The starting design is an 84-residue minibinder, and its target is the lysozyme inhibitor LprI N-terminal domain-containing protein from Bacteria candidate phyla.

Target sequence: MGWWALPLVLVGFWGITQLDLDCAHKSRSRAQLDRILLAEIETAEDFAQAALGEALGGCLKGADPERCRTETRQRFGTAWTKQKAQIEEKYRRILEEFEVRCRASLT

Starting design: LSAPEILNALFSALLKAVAGNPRSSRIAKEIIAKLRKQKNAEQAEKVVEEEMAENADGSEANHKLGIRLQFILQVWPVLDEEAQ

The binder lays its first and fourth helices against a largely helical surface. Helix 1 runs past the target's F47, A51, E54, A55 and F76, with the binder's L1 near the target's C59 and C68. Helix 4 stretches from the target's E40 to its R75, placing the binder's F71 among the target's F47, A48, F76, A79, W80 and Q83.

All structures here are computed, and each reported effect rests on a model's assessment of the interface, with nothing measured. Every change is made in the binder, on the running best, which begins as the starting design.

## Variant 1: L14F/E60I

The predicted binding outcome for L14F/E60I, compared with the running best, is a wash. In helix 1, phenylalanine meets the target's F47 just as leucine did. In helix 4, I60 reaches the target's W14, where glutamate had no lasting partner. Added hydrophobic contact does not automatically pay, and neither change is kept.

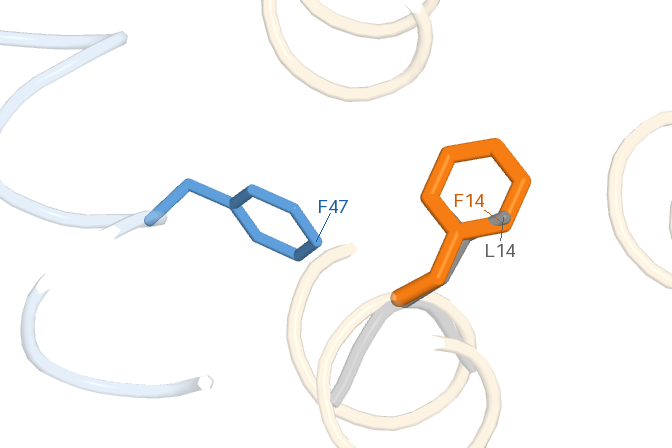
L14F beside the target's F47, with the old side chain gray, the new one orange and target residues blue, as in all the close-ups. In every panel, a dashed line is a polar contact in that particular model; some don't hold up in repeat predictions, and the text doesn't count them.

## Variant 2: E49L

Against the target, E49L makes for an essentially unchanged binder in the prediction. E49, in helix 3, only grazes the target's P7, and leucine finds no consistent contact. A hydrophobic side chain probably has little to bury here.

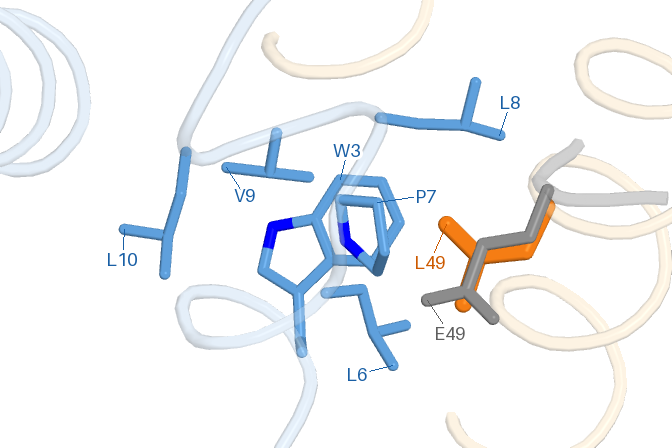
E49L with the target's P7, L8 and their neighbors.

## Variant 3: E82Y

Model output for E82Y: about the same binding to the target. Near the end of helix 4, E82 forms a salt bridge with the target's R75. Tyrosine gives up the charge pairing but lies against the same arginine, so one interaction may stand in for the other. E82 stays.

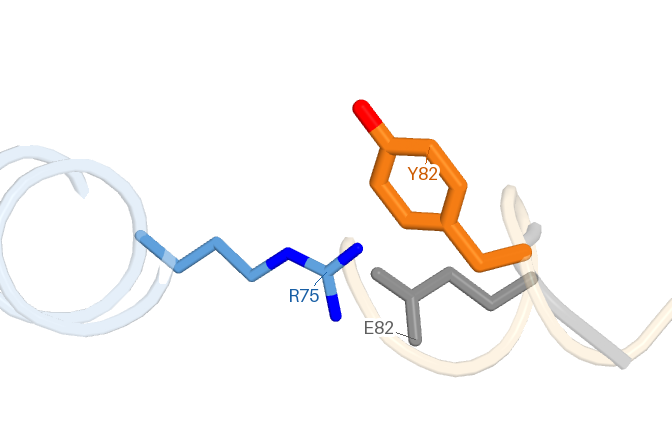
E82Y next to the target's R75.

## Variant 4: V75L

For V75L, the computed outcome against the running best is a draw. The helix 4 valine just brushes the target's A79, while the longer leucine reaches the target's R75, F76 and A79. The contacts do not explain why this fuller fit earns nothing.

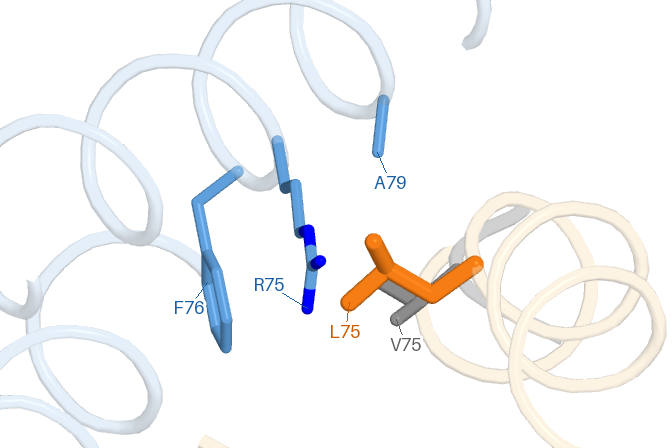
V75L with the target's R75, F76 and A79.

## Variant 5: K16V/F71L

K16V/F71L makes for a far worse binder, as modelled. Valine in helix 1 loses the salt bridge from K16 to the target's E54. Leucine at 71 retains the target's F47 and Q83 but lets go of A48, F76, A79 and W80. The binder's S12 and Q70 also lose hydrogen bonds to the target's E54 and Q83, respectively. Either change could be costly, and this pair cannot divide the blame. Both are discarded.

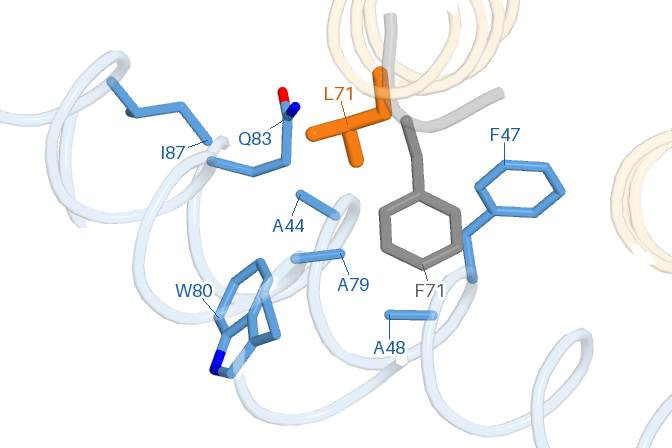
F71L among target residues including F47, A48, A79, W80 and Q83.

## Variant 6: H63L/E82Y

The model reports largely unaltered binding for H63L/E82Y. In helix 4, leucine stays against the target's W14 and E40 and exchanges G12 for F13, but cannot make histidine's hydrogen bond to E40. This time Y82 has no stable partner. Giving up that hydrogen bond and the salt bridge to the target's R75 costs little overall, suggesting that neither is essential.

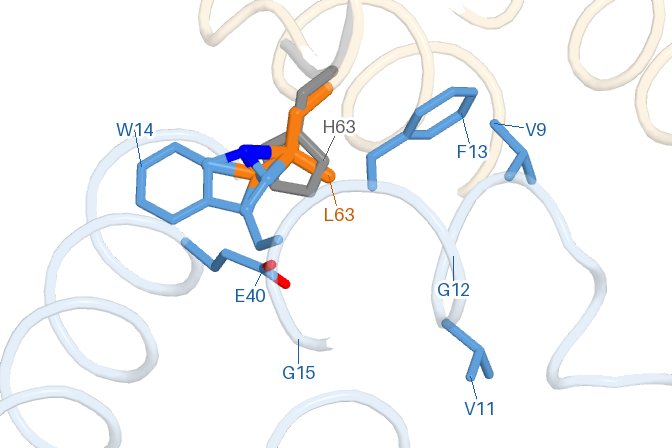
H63L near the target's G12, F13, W14 and E40.

## Variant 7: L1Q

The predicted binding outcome for L1Q is a gain over the running best. At the binder's N-terminus, glutamine preserves leucine's contacts with the target's A55, G58, C59 and C68, and adds a hydrogen bond to the backbone of A55. Its amide can satisfy a backbone group as leucine's hydrocarbon cannot, which plausibly explains the gain, even though the binder's S12 loses its hydrogen bond to the target's E54. This variant becomes the running best.

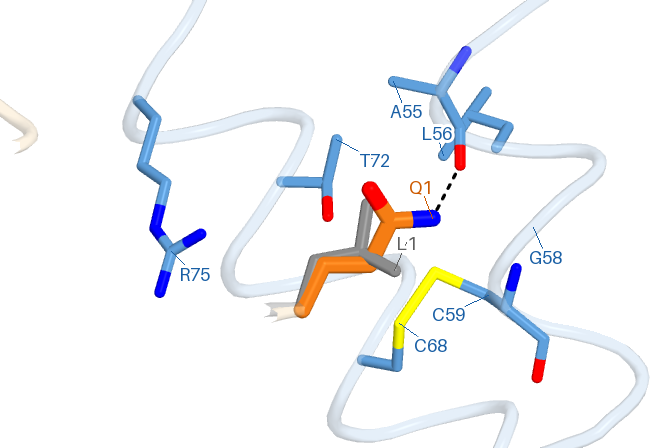
L1Q with the target's A55, G58, C59, C68 and nearby residues.

## Variant 8: L14I/A56S

L14I/A56S makes for a binder expected to hold about as well as the running best. Isoleucine still touches the target's F47, and loop position 56 stays clear of the interface. The binder shifts, restoring the S12 bond to the target's E54 while losing the I6 contact with the target's R75 and the Q70 bond to its Q83. Position 14 seems to accept several hydrophobic shapes.

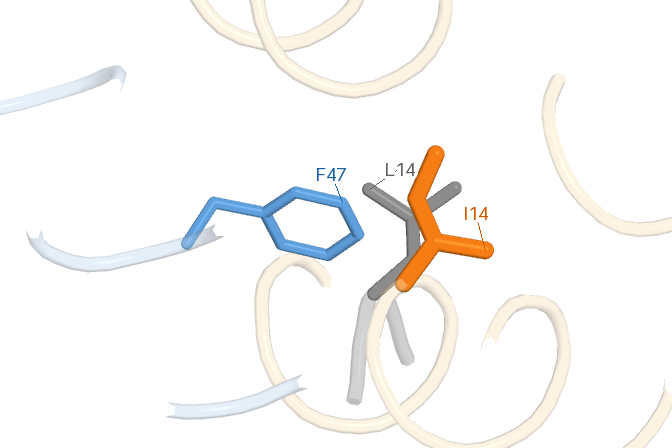
L14I beside the target's F47.

## Variant 9: F71I

Model output for F71I: severely impaired binding. Isoleucine touches the target's F47, A48 and Q83 but no longer reaches F76, A79 or W80. The binder moves, its I67 and Q70 lose their hydrogen bonds to the target's Q83, and its I6 leaves the target's R75.

This single change isolates position 71. A broad, flat ring apparently spans this aromatic pocket as a smaller aliphatic side chain cannot, which also fits the result for K16V/F71L. F71 stays.

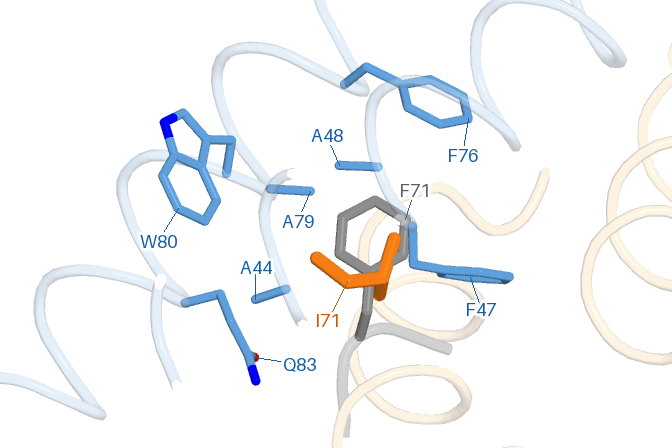
F71I amid the target's F47, A48, F76, A79, W80 and Q83.

## Variant 10: L14P/E60D

Compared with the running best, the computed outcome for L14P/E60D is a large loss. Proline still touches the target's F47, and position 60 has no regular partner with either acid. The binder settles differently: its F71 and V75 gain contacts, but its I6 and A9 part from the target's R75 and A55, respectively. Proline lacks the backbone NH a helix needs, so distortion of helix 1 is a likely cause, although E60D is not tested alone.

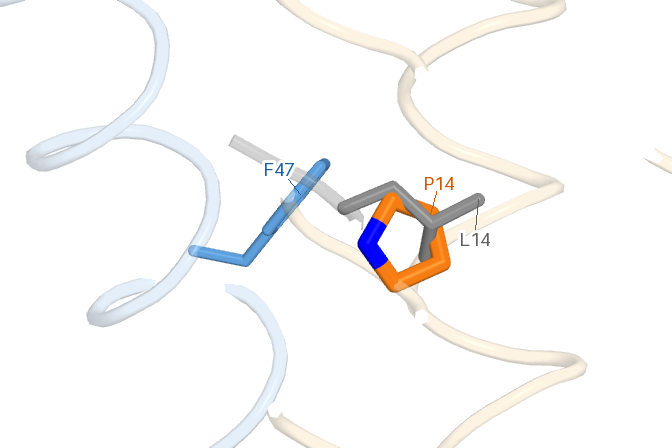
L14P beside the target's F47.

## Variant 11: A13H/H63V

Against the target, A13H/H63V makes for a worse binder in the model. H13 adds the target's A50 to alanine's contacts with F47 and A51, while the binder's K16 loses its close fit against the target's E54. V63 touches only the target's G15, abandoning histidine's hydrogen bonds to E40 and the F13 backbone. Crowding at 13 or valine's short reach at 63 could be responsible, and both changes are dropped.

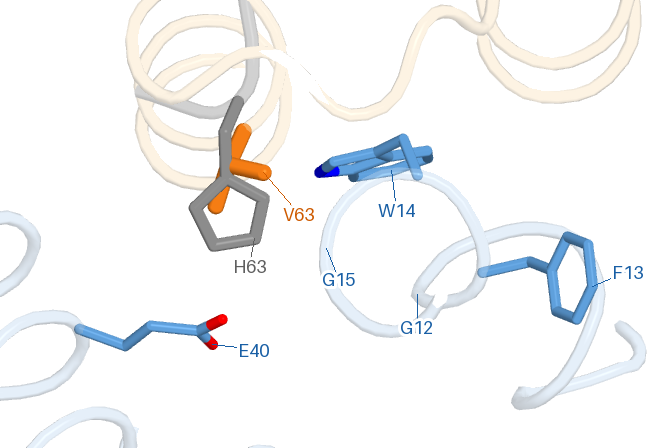
H63V near the target's F13, G15 and E40.

## Variant 12: I6L

The prediction for I6L is little change in binding. In helix 1, isoleucine rests against the target's R75 and F76, whereas leucine keeps only F76. The binder's K16 also eases away from the target's E54. Hydrophobic contact with that phenylalanine may be enough for position 6, and I6 is retained.

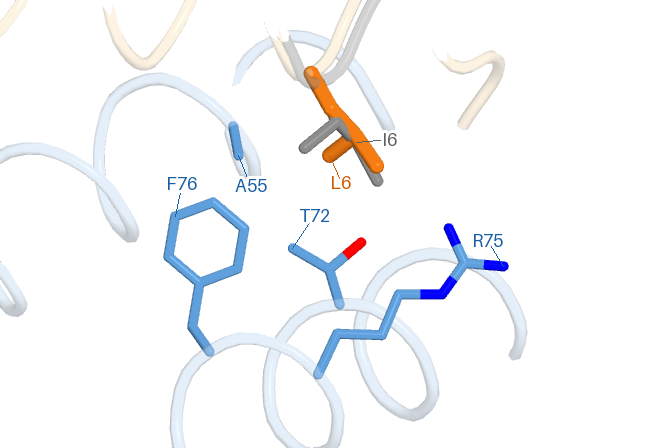
I6L with the target's A55, T72, R75 and F76.

## Variant 13: A9N/G58P

The modelled outcome for A9N/G58P is a tie with the running best. Asparagine in helix 1 meets the target's E54 and A55, as alanine did. Proline removes a backbone hydrogen bond from the binder's G58 to the target's Q18, while the binder's A17 and F71 pick up the target's F47 and A51, respectively. This proline sits in a loop, where it is generally easier to accommodate than in a helix.

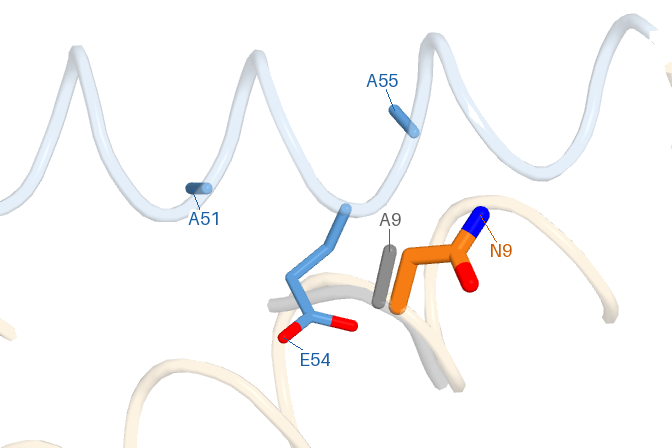
A9N with the target's A51, E54 and A55.

## Variant 14: H63R/P77R

H63R/P77R makes for a better binder, according to the prediction. R63 replaces histidine's hydrogen bonds to the target's F13 and E40 with a salt bridge to E40. Position 77 has no sustained target contact before or after, but removing a proline may regularize helix 4.

Consistent with that, the binder's V78 now meets the target's T78, and its E81 pairs with the target's K82. The binder's A17 also reaches the target's F47, while its Q70 releases the target's Q83 and Q86. Neither change can take sole credit, and both join L1Q in the running best.

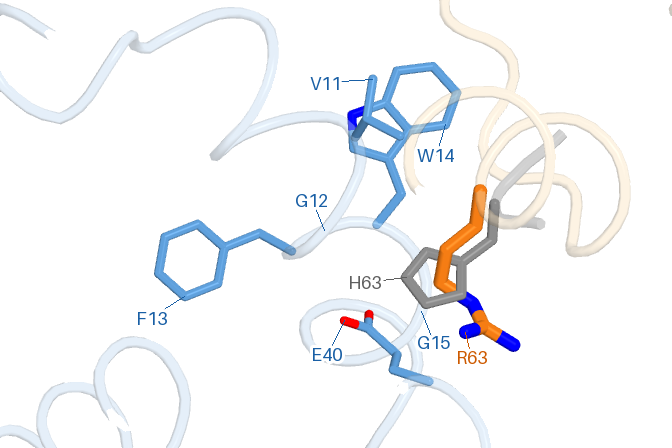
H63R with the target's E40 and the stretch from V11 to G15.

## Variant 15: R68A

Model output for R68A: effectively unaltered binding. Alanine in helix 4 still touches the target's F47, and the binder's A13 and F71 gain contacts with the target's E54 and A51, respectively. Arginine's length and charge seem dispensable here, but removing them brings no advantage.

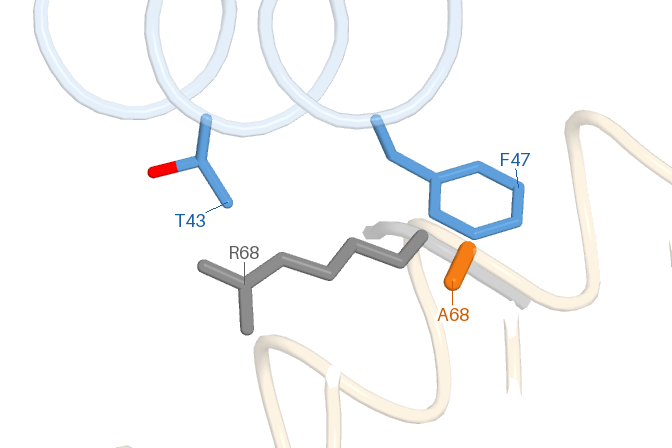
R68A with the target's T43 and F47.

## Variant 16: E49G

The expected binding outcome for E49G, relative to the running best, is a wash. Glycine gives up glutamate's faint contact with the target's P7. Losing the whole side chain at no evident cost suggests that this helix 3 position contributes little to the interface.

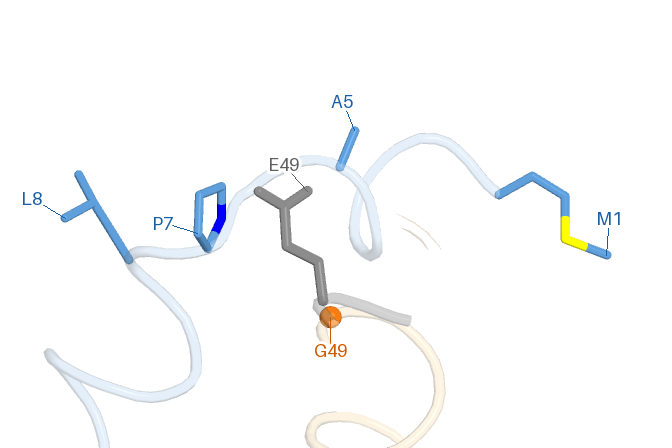
E49G near the target's M1, A5, P7 and L8.

## Variant 17: R63E/Q74N

R63E/Q74N makes for a binder of much the same predicted strength. E63 loses the salt bridge and brings a like charge near the target's E40, but it lies against the target's F13 and W14 and hydrogen bonds to the backbone of W14 and G15. In the same helix, N74 keeps glutamine's contact with the target's A79 and bond to Q86, and also touches K82, whose salt bridge to the binder's E81 disappears.

The new backbone bonds may offset the losses. Position 63 evidently need not be positive, which cautions against crediting the earlier gain to its salt bridge alone. R63 and Q74 stay.

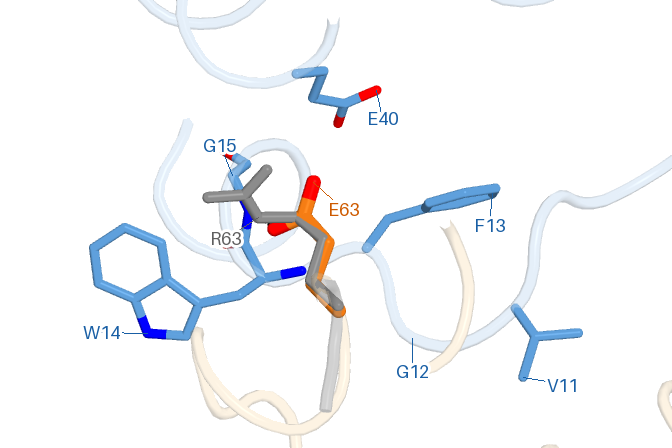
R63E with the target's F13, W14, G15 and E40.

## Variant 18: K64R

The model gives K64R about the same binding as the running best. Lysine and arginine both lean on the target's T43 from helix 4. Each is long and positively charged, and arginine's larger head finds no additional partner.

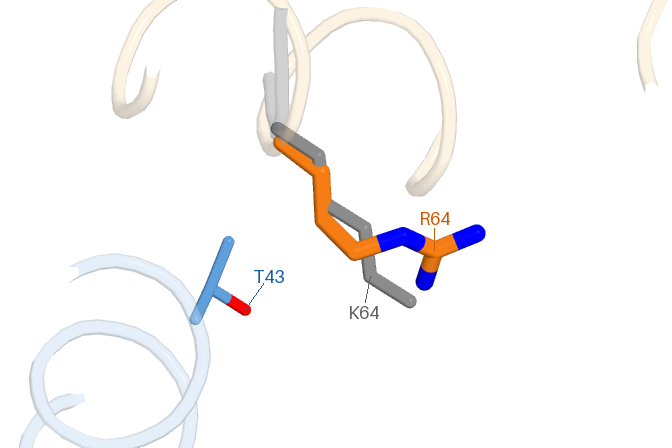
K64R beside the target's T43.

## Variant 19: E49D

With the running best as the comparison, the computed outcome for E49D is a draw. The shorter acid loses the glancing contact with the target's P7. As with leucine and glycine, the likely explanation is that position 49 lies too far out to matter.

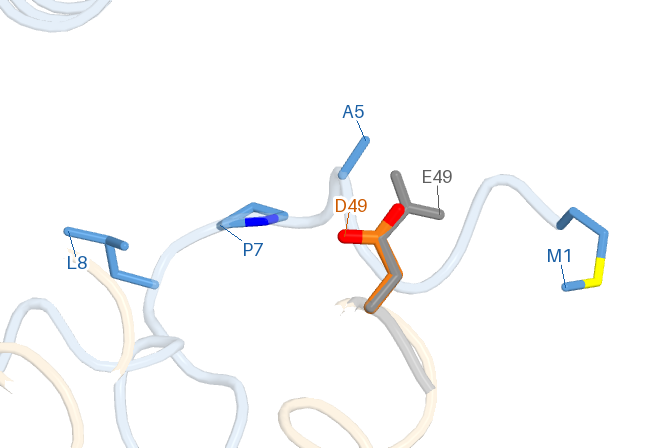
E49D near the target's M1, A5, P7 and L8.

## What this target wants

The overall best design is L1Q/H63R/P77R, predicted to bind far better than the start, with a confidently modelled interface.

Final design: QSAPEILNALFSALLKAVAGNPRSSRIAKEIIAKLRKQKNAEQAEKVVEEEMAENADGSEANRKLGIRLQFILQVWRVLDEEAQ

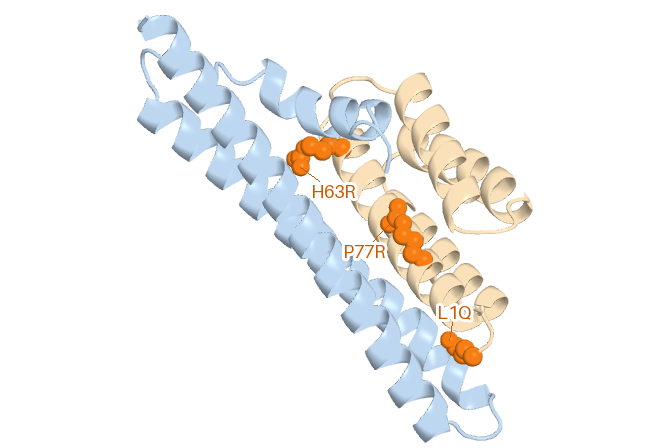
The whole final complex, with the target pale blue, the binder pale orange and the side chains that differ from the start as orange spheres.

The predictions favor a hydrophobic center built on the binder's F71, whose ring spans the target's F47, F76 and W80. Around it, the binder's I6 and L10 cover the target's F76, its A13, L14, A17 and I72 surround the target's F47, and its I67 lies along the target's T43 and A44. Positions 6 and 14 accept similar hydrophobic residues, while L10, A17, I67 and I72 are never varied.

At the edges, the predictions favor glutamine at binder position 1, bonding to the target's A55 backbone, and arginine at 63 together with arginine in place of P77. Position 63 also tolerates leucine or glutamate in the combinations tried. The binder's K16, E81 and E82 pair with the target's E54, K82 and R75, respectively, though the last two bridges appear expendable.

The clearest thing to avoid is a smaller aliphatic residue at 71. Proline within helix 1 and the A13H/H63V pair also fare poorly in the predictions, and the changes tried at binder positions 49, 64, 68 and 75 offer no computed benefit.